Designing a nanobody against a nucleotidyltransferase-like protein

The target, a nucleotidyltransferase-like protein from Schleiferia thermophila: MIFGISYSIPEVILKLSEINESTALLAGKYHDVQYLCSFFKVKVLYLVGSAARAQHQQGEDFDFLVDFTENNPDERAKLLIALKNQLNSLFNIHIDLYEINDPEVEQPIHHKSEKILIYRK

The starting nanobody, numbered sequentially rather than by an antibody scheme: QVQLQESGGGLVQPGGSLRLSCAASGSISDLDAVGWYRQVPGKERELVATIFPNGRKLFADSARGRFTISRGNAKNTVYLQMNNLKPEDTAVYYCWSFIYSSSDGETWGQGTQVTVSS

Predicted starting complex, target first:
């Protein structure tokens, strides 16, 4: 709870449930997302962008920032692809997944208040 | 390199059952995760079910309660038991696995057609 808005897990589920049907789907899949993160060696996963600001419109992409416990860049690339595929399949909505420390990608969020913590190892 | 081969697809009436099998070229216990996706023409592949190394299972909402997934380690197979089939279950079903030691991480089978007549 040290980046952006800090919520307990029940508060995250409640907040997401109340925005729209797309974010309610994410709330309903919250525990599945937790397990996927555990399996794919995620250190931390944040929801960012319009959903983090409670401004998400039905049908928009979900934007996520991820950091892995894996230090090898080639292995992280495999994890990123596989995690993205599983997340895309869960939600039937396009998701964007970015590594937190990717210097070549302008991330959707640069301010702490625009991140919701979804998973921490 | 592990290869996956599906079998058990076919034509079935609504309300019927099918059991899909996925045979791995090595031991199923060597796979880090294994499962099933399906694809309707013109749509993206969607998750049906995954079974993870600790036995935890993840199901798409459309499959929950009707489908089960299991590992048959002695036979190097993974099974998808599909019950109470509906016309909307018609798709090509792909076996899928993830292996941390693989160059790509993910491995896909060739697919098996399931058709549920309306």

All structures and outcomes here are computed, so every statement about binding is a prediction rather than a measurement.

Round 1. Problem: What does P53N do in the nanobody's CDR2 loop? Solution: It ranks lower than the starting design, our first template. Proline rests against target F39, while asparagine hardly reaches it. A polar amide is probably a poorer partner for that ring. The template stays.

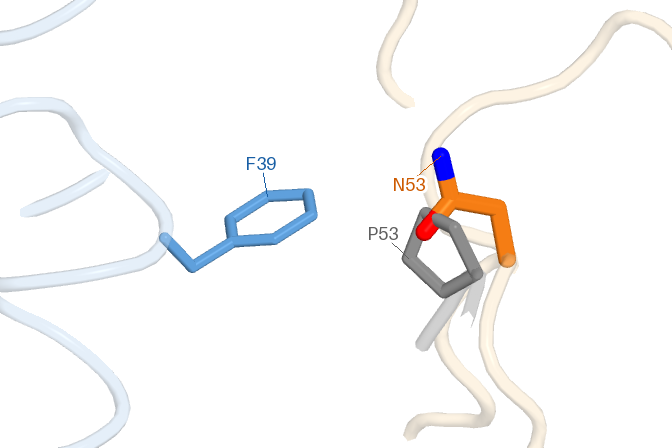
P53N beside target F39, with the old side chain in gray, the new one in orange and target residues in blue. Each close-up shows one of several predicted models, with close polar atoms joined by dashes; some don't hold up in repeat predictions, and the text doesn't count them.

Round 2. Problem: How does L58R, also in CDR2, fare? Solution: It is strongly disfavored by the calculation and is dropped. Leucine sits against target D32, L36 and L90, but the arginine variant cannot be placed reliably. A long, charged side chain may be hard to accommodate beside two leucines, even with an aspartate nearby.

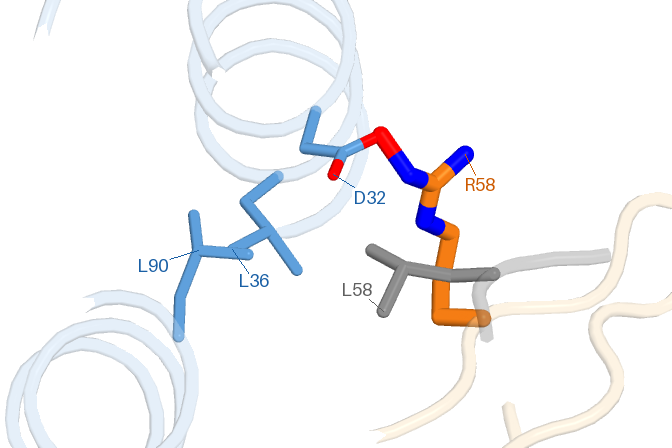
L58R with target D32, L36 and L90.

Round 3. Problem: What happens when P53N is combined with its CDR2 neighbor N54D? Solution: Predicted affinity increases, and the pair becomes the template. N53 makes no lasting contact, D54 keeps the hydrogen bond to target Y35, and binder F52 now also meets target L36. Since P53N alone ranks lower, N54D makes the difference in this background, perhaps because a carboxylate accepts the tyrosine's hydrogen bond more strongly than an amide.

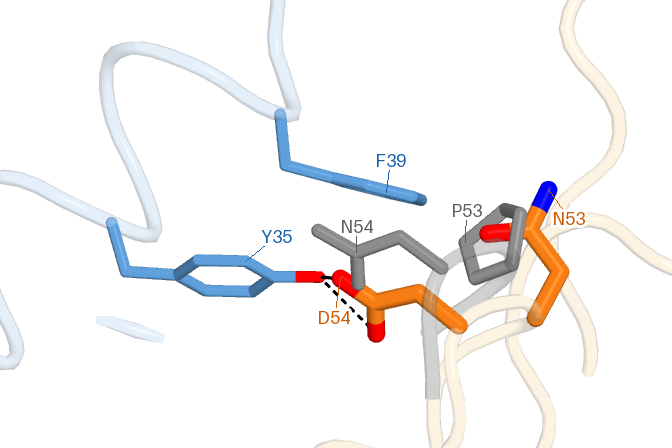
P53N and N54D with target Y35 and F39.

Round 4. Problem: What is the effect of F98R and S101T in CDR3? Solution: The pair scores far below the template and is discarded. The model finds no dependable arrangement for the complex. Binder F98 had nestled among target F39, F40, L79 and A82, while S101 only grazed target K78. A charge in that greasy patch is the likelier cause, though the mutations are not tested separately.

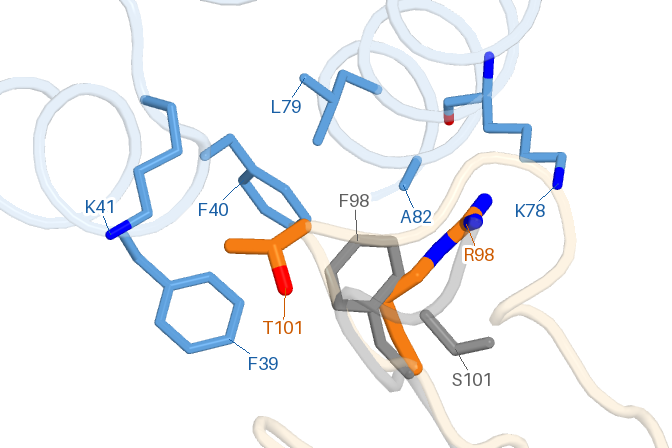
F98R and S101T laid onto the template's pose, with target F39, F40, K78, L79 and A82.

Round 5. Problem: Does the extra methylene of D54E matter in CDR2? Solution: The predicted effect is negative, so D54 stays. Both acids hydrogen-bond to target Y35, and the contacts therefore do not explain the difference. The longer side chain may pay more to hold still.

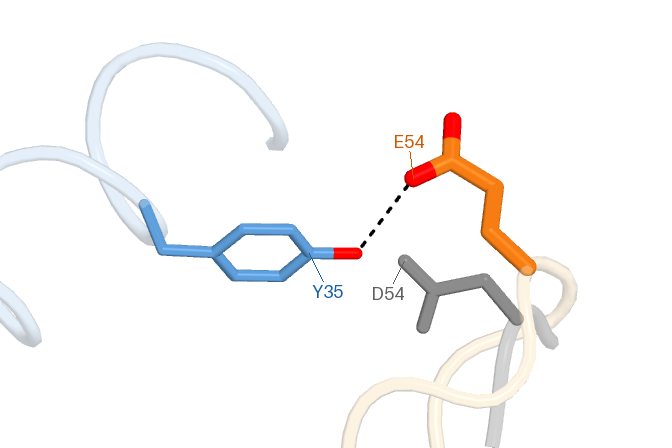
D54E beside target Y35.

Round 6. Problem: How does R56Y compare, further along CDR2? Solution: It ranks higher and joins the template. Arginine lies against target Y35; tyrosine does too, and adds a hydrogen bond to target D32. In CDR3, binder W96 also gains contact with target Q86. A rigid ring tipped with a hydroxyl seems well suited to serving an aromatic and an acidic neighbor at once.

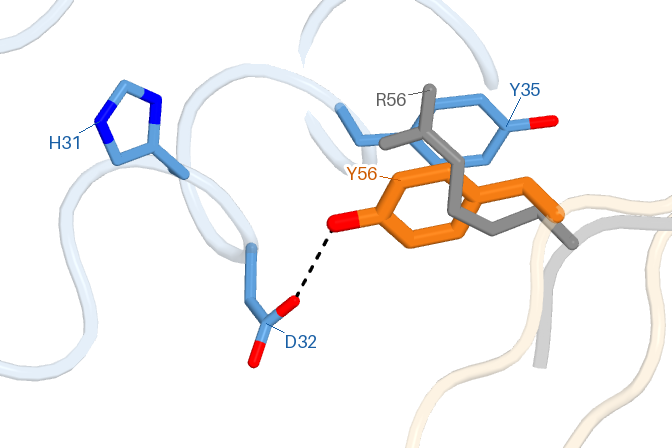
R56Y with target H31, D32 and Y35.

Round 7. Problem: What follows from F52T in CDR2 together with Y100D in CDR3? Solution: Predicted affinity decreases sharply, and neither is kept. Binder F52 had covered target Y35, L36 and F39. Binder Y100 had leaned on target F39, K41 and L79 and hydrogen-bonded to the F39 backbone. With both rings gone, no convincing complex emerges, plausibly because too much nonpolar surface is lost.

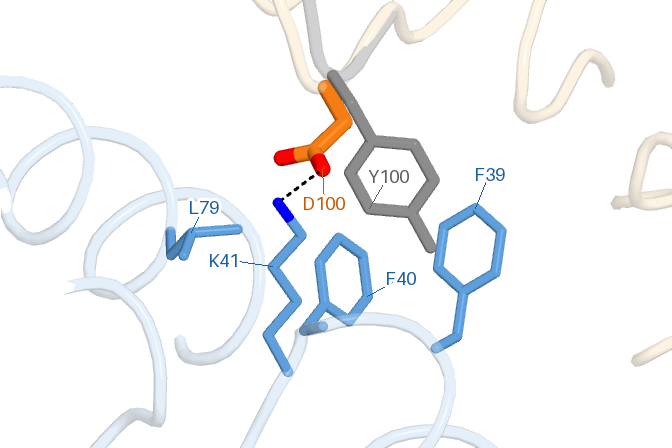
Y100D with target F39, F40, K41 and L79.

Round 8. Problem: What do two serines, D54S and Y56S, do to CDR2? Solution: They rank far lower, leaving the template unchanged. Both original residues touch target Y35, with hydrogen bonds from D54 to that tyrosine and from Y56 to target D32. The variant's binding mode is uncertain. Serine has a hydroxyl but may lack the reach to replace these contacts.

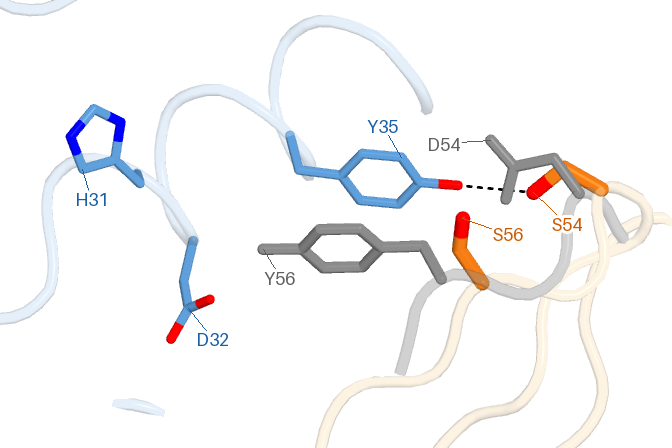
D54S and Y56S with target H31, D32 and Y35.

Round 9. Problem: And what about D54E with Y56G at the same positions? Solution: The calculation heavily disfavors this pair, which is set aside. Again there is no trustworthy pose to inspect. D54E alone costs less in round 5, suggesting that glycine adds to the damage by removing the side chain that bridges target D32 and Y35.

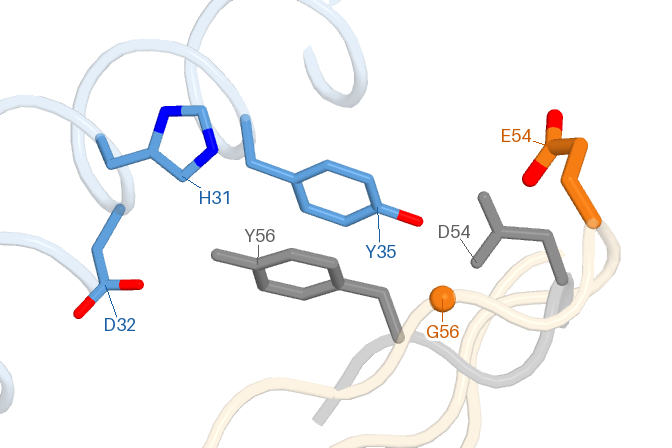
D54E and Y56G with target H31, D32 and Y35.

Round 10. Problem: Where does Y56Q rank on its own? Solution: It scores below the template, so tyrosine remains. Glutamine still touches target Y35 but makes no hydrogen bond to target D32. Binder D54 and W96 also lose their packing against target Y35 and Q86, respectively. A new hydrogen bond from framework E44 to target N88 apparently does not compensate.

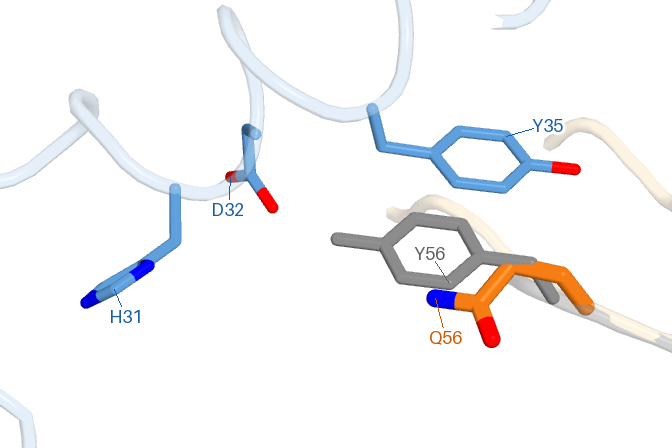
Y56Q with target H31, D32 and Y35.

Round 11. Problem: How do the CDR2 mutations F52D and F59R fare together? Solution: Their predicted effect is strongly negative, and both are dropped. D52 touches and hydrogen-bonds to target Y35 but gives up the ring's contacts with target L36 and F39. Position 59 stays marginal, brushing target D32 instead of L90. The framework gains contacts with target Q86 and S89, while binder D54 and Y56 lose their hydrogen bonds. An acid in the nonpolar center is the likely culprit, though it is not isolated.

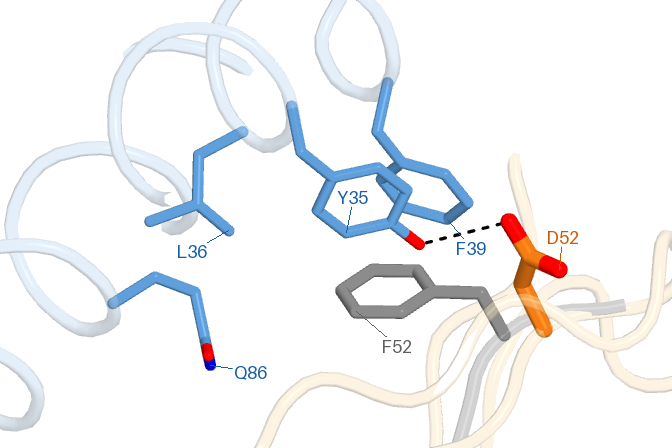
F52D with target Y35, L36, F39 and Q86.

Round 12. Problem: What does Y56E do in CDR2? Solution: Predicted affinity decreases steeply, and the template stands. Glutamate keeps contact with target Y35 but lacks the hydrogen bond to target D32. Binder F52 also loses target L36, and binder L58 loses target L90. Repulsion from the target's D32 could explain why this acid fares worse than the similarly sized glutamine.

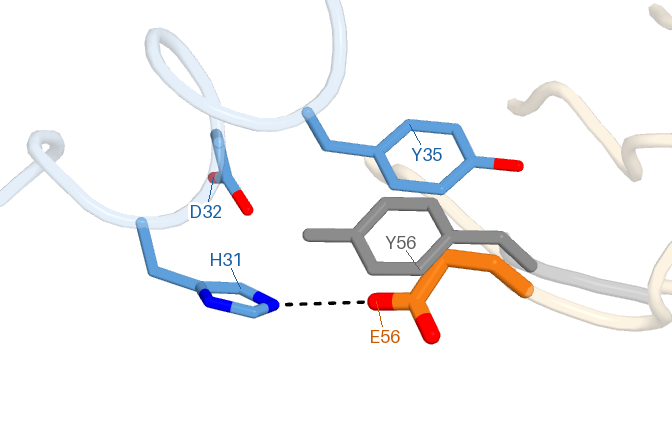
Y56E with target H31, D32 and Y35.

Round 13. Problem: What comes of pairing T50Y in CDR2 with E106G in CDR3? Solution: The pair ranks lower and is not adopted. Y50 retains threonine's hydrogen bond to target Q86 and adds packing there, while G106 gives up contact with target A82 and a hydrogen bond to target N85. Binder Y37 shifts its hydrogen bond from target Q86 to S89, and binder W96 loses Q86 too. The larger ring may crowd these neighbors, but either mutation could be responsible.

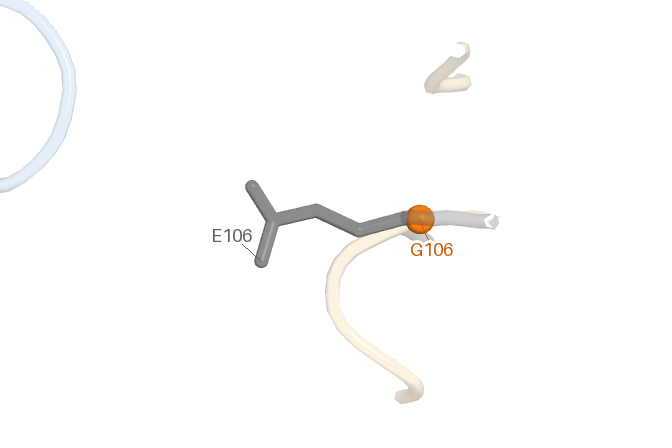
E106G with the old binder laid onto the new pose, where no target residue is close enough to be drawn.

Round 14. Problem: How do Y100F and E106S compare in CDR3? Solution: The calculation favors them, and both enter the template. F100 loses the hydrogen bond to the target's F39 backbone, keeps the packing on target F39, K41 and L79, and forms a backbone hydrogen bond with target K78. S106 only skims target A82 and drops the bond to target N85. The ring seems to matter more than its hydroxyl, but the contacts do not clearly explain the gain, and neither mutation can claim it alone.

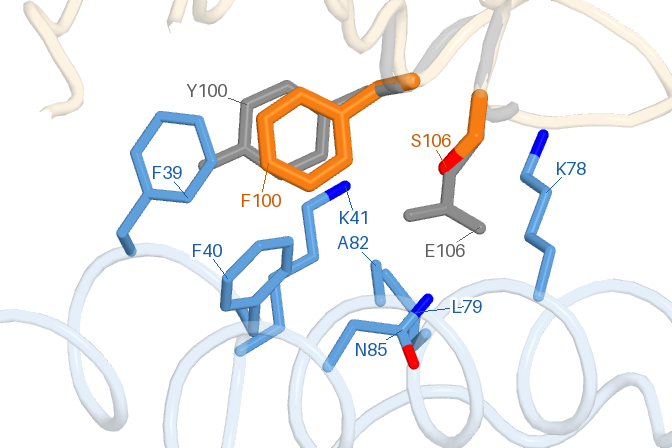
Y100F and E106S with target F39, K41, K78, L79, A82 and N85.

Round 15. Problem: What does the added hydroxyl of F59Y do in CDR2? Solution: Predicted affinity is essentially unchanged, so F59 stays. Phenylalanine only brushes target K29 and L90, and tyrosine only L90, as suits a peripheral position. A hydrogen bond appears between framework E44 and target N88 without evident benefit.

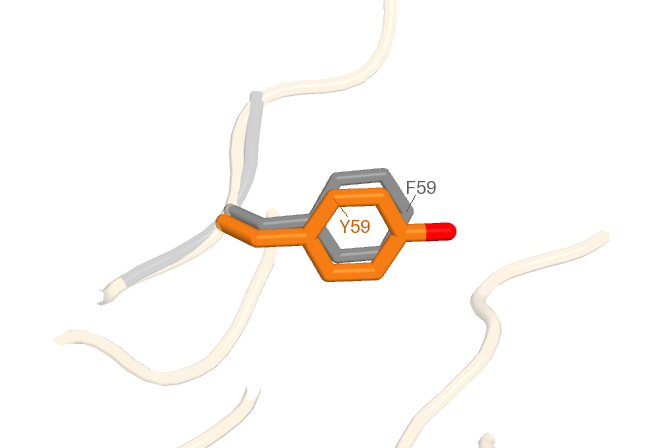
F59Y, with no target residue close enough to be drawn.

Round 16. Problem: What happens with D54I in CDR2 and the reversion F100Y in CDR3? Solution: This variant scores below the template and is left behind. Isoleucine touches target Y35 but cannot hydrogen-bond through its side chain. Y100 keeps the phenylalanine's contacts and regains the bond to the target's F39 backbone, while framework E44 bonds to target H94. Losing the polar link to Y35 is a plausible cause, though the reversion may contribute.

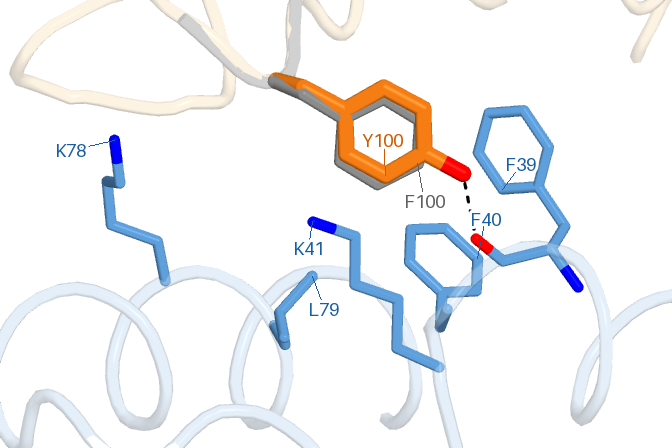
F100Y with target F39, F40, K41, K78 and L79.

Round 17. Problem: What is the effect of L58S in CDR2 with G105E in CDR3? Solution: The pair ranks about level with the template, which is retained. Serine trades leucine's packing on target D32, L36 and L90 for glancing contact with Q86 and L90, and E105 finds no stable partner. Other contacts reshuffle: binder F52 gains target F40, binder A33 loses target F39, and binder Y37 moves its hydrogen bond from target Q86 to N85. Leucine thus looks dispensable here, so round 2 may reflect arginine's bulk or charge.

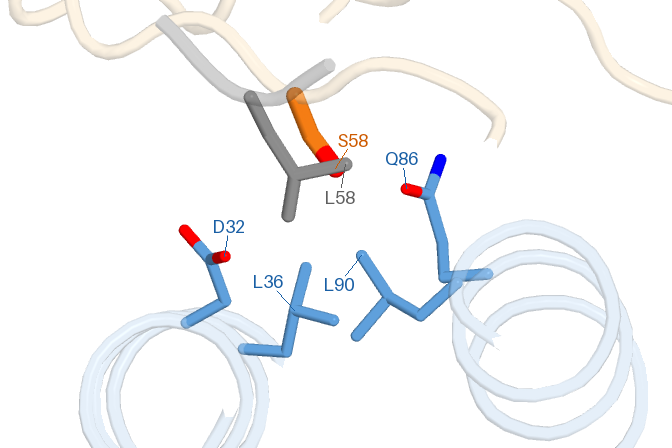
L58S with target D32, L36, Q86 and L90.

Round 18. Problem: How do F98L and S106K fare in CDR3? Solution: They score far below the template and are not carried forward. L98 keeps target F40 but loses F39, L79 and A82, while K106 hardly reaches target N85. Binder F100 picks up target F40, but binder A33, Y37 and L47 lose their links to target F39, Q86 and S89. Leucine may be too small to fill this patch, although the lysine could share the blame.

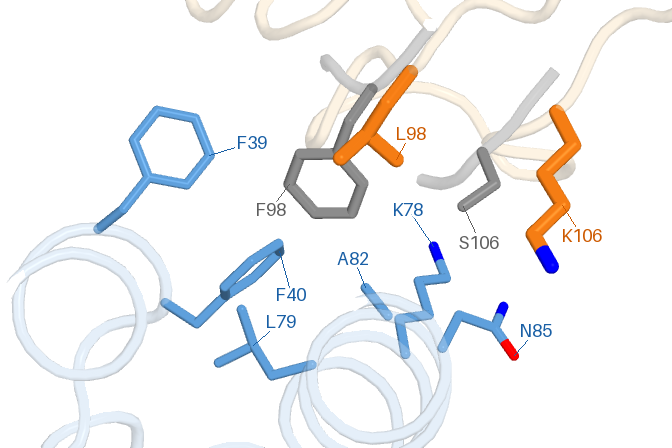
F98L and S106K with target F39, F40, K78, L79, A82 and N85.

The best design is the template from round 14, carrying P53N, N54D, R56Y, Y100F and E106S. It ranks far higher than the start, and its interface is predicted with confidence.

Its sequence: QVQLQESGGGLVQPGGSLRLSCAASGSISDLDAVGWYRQVPGKERELVATIFNDGYKLFADSARGRFTISRGNAKNTVYLQMNNLKPEDTAVYYCWSFIFSSSDGSTWGQGTQVTVSS

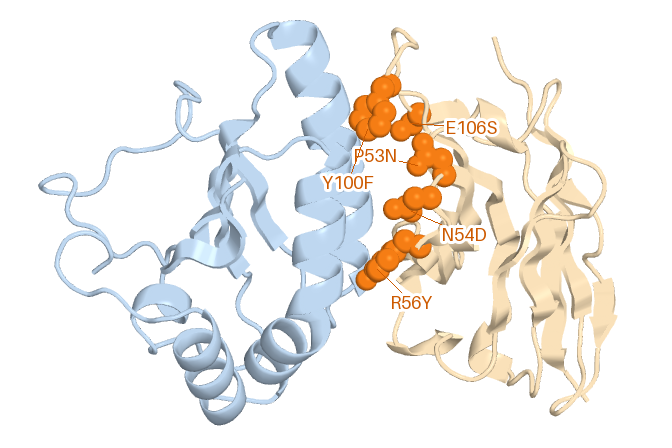
The whole final complex, with the target in pale blue, the binder in pale orange and side chains that differ from the start as orange spheres.

So what does this target want? The predictions favor aromatic rings on its largely helical, nonpolar face: binder F52 over target Y35, L36 and F39, binder F98 among target F39, F40, L79 and A82, and binder F100 against target F39, K41 and L79. Every variant that removes one of these rings ranks far lower, though each carries a second mutation.

Around target Y35, the calculation prefers a short acid at binder position 54, at least beside N53, and a tyrosine at 56 that also hydrogen-bonds to target D32. Binder Y37, T50 and W96 hold target Q86 in the best model. Binder position 59 tolerates either phenylalanine or tyrosine, while 58 and 106 can each take serine in the combinations tried.

The predictions argue against charged or smaller residues in place of the central rings, arginine at 58, a longer acid at 54, and an acid at 56 beside the target's D32.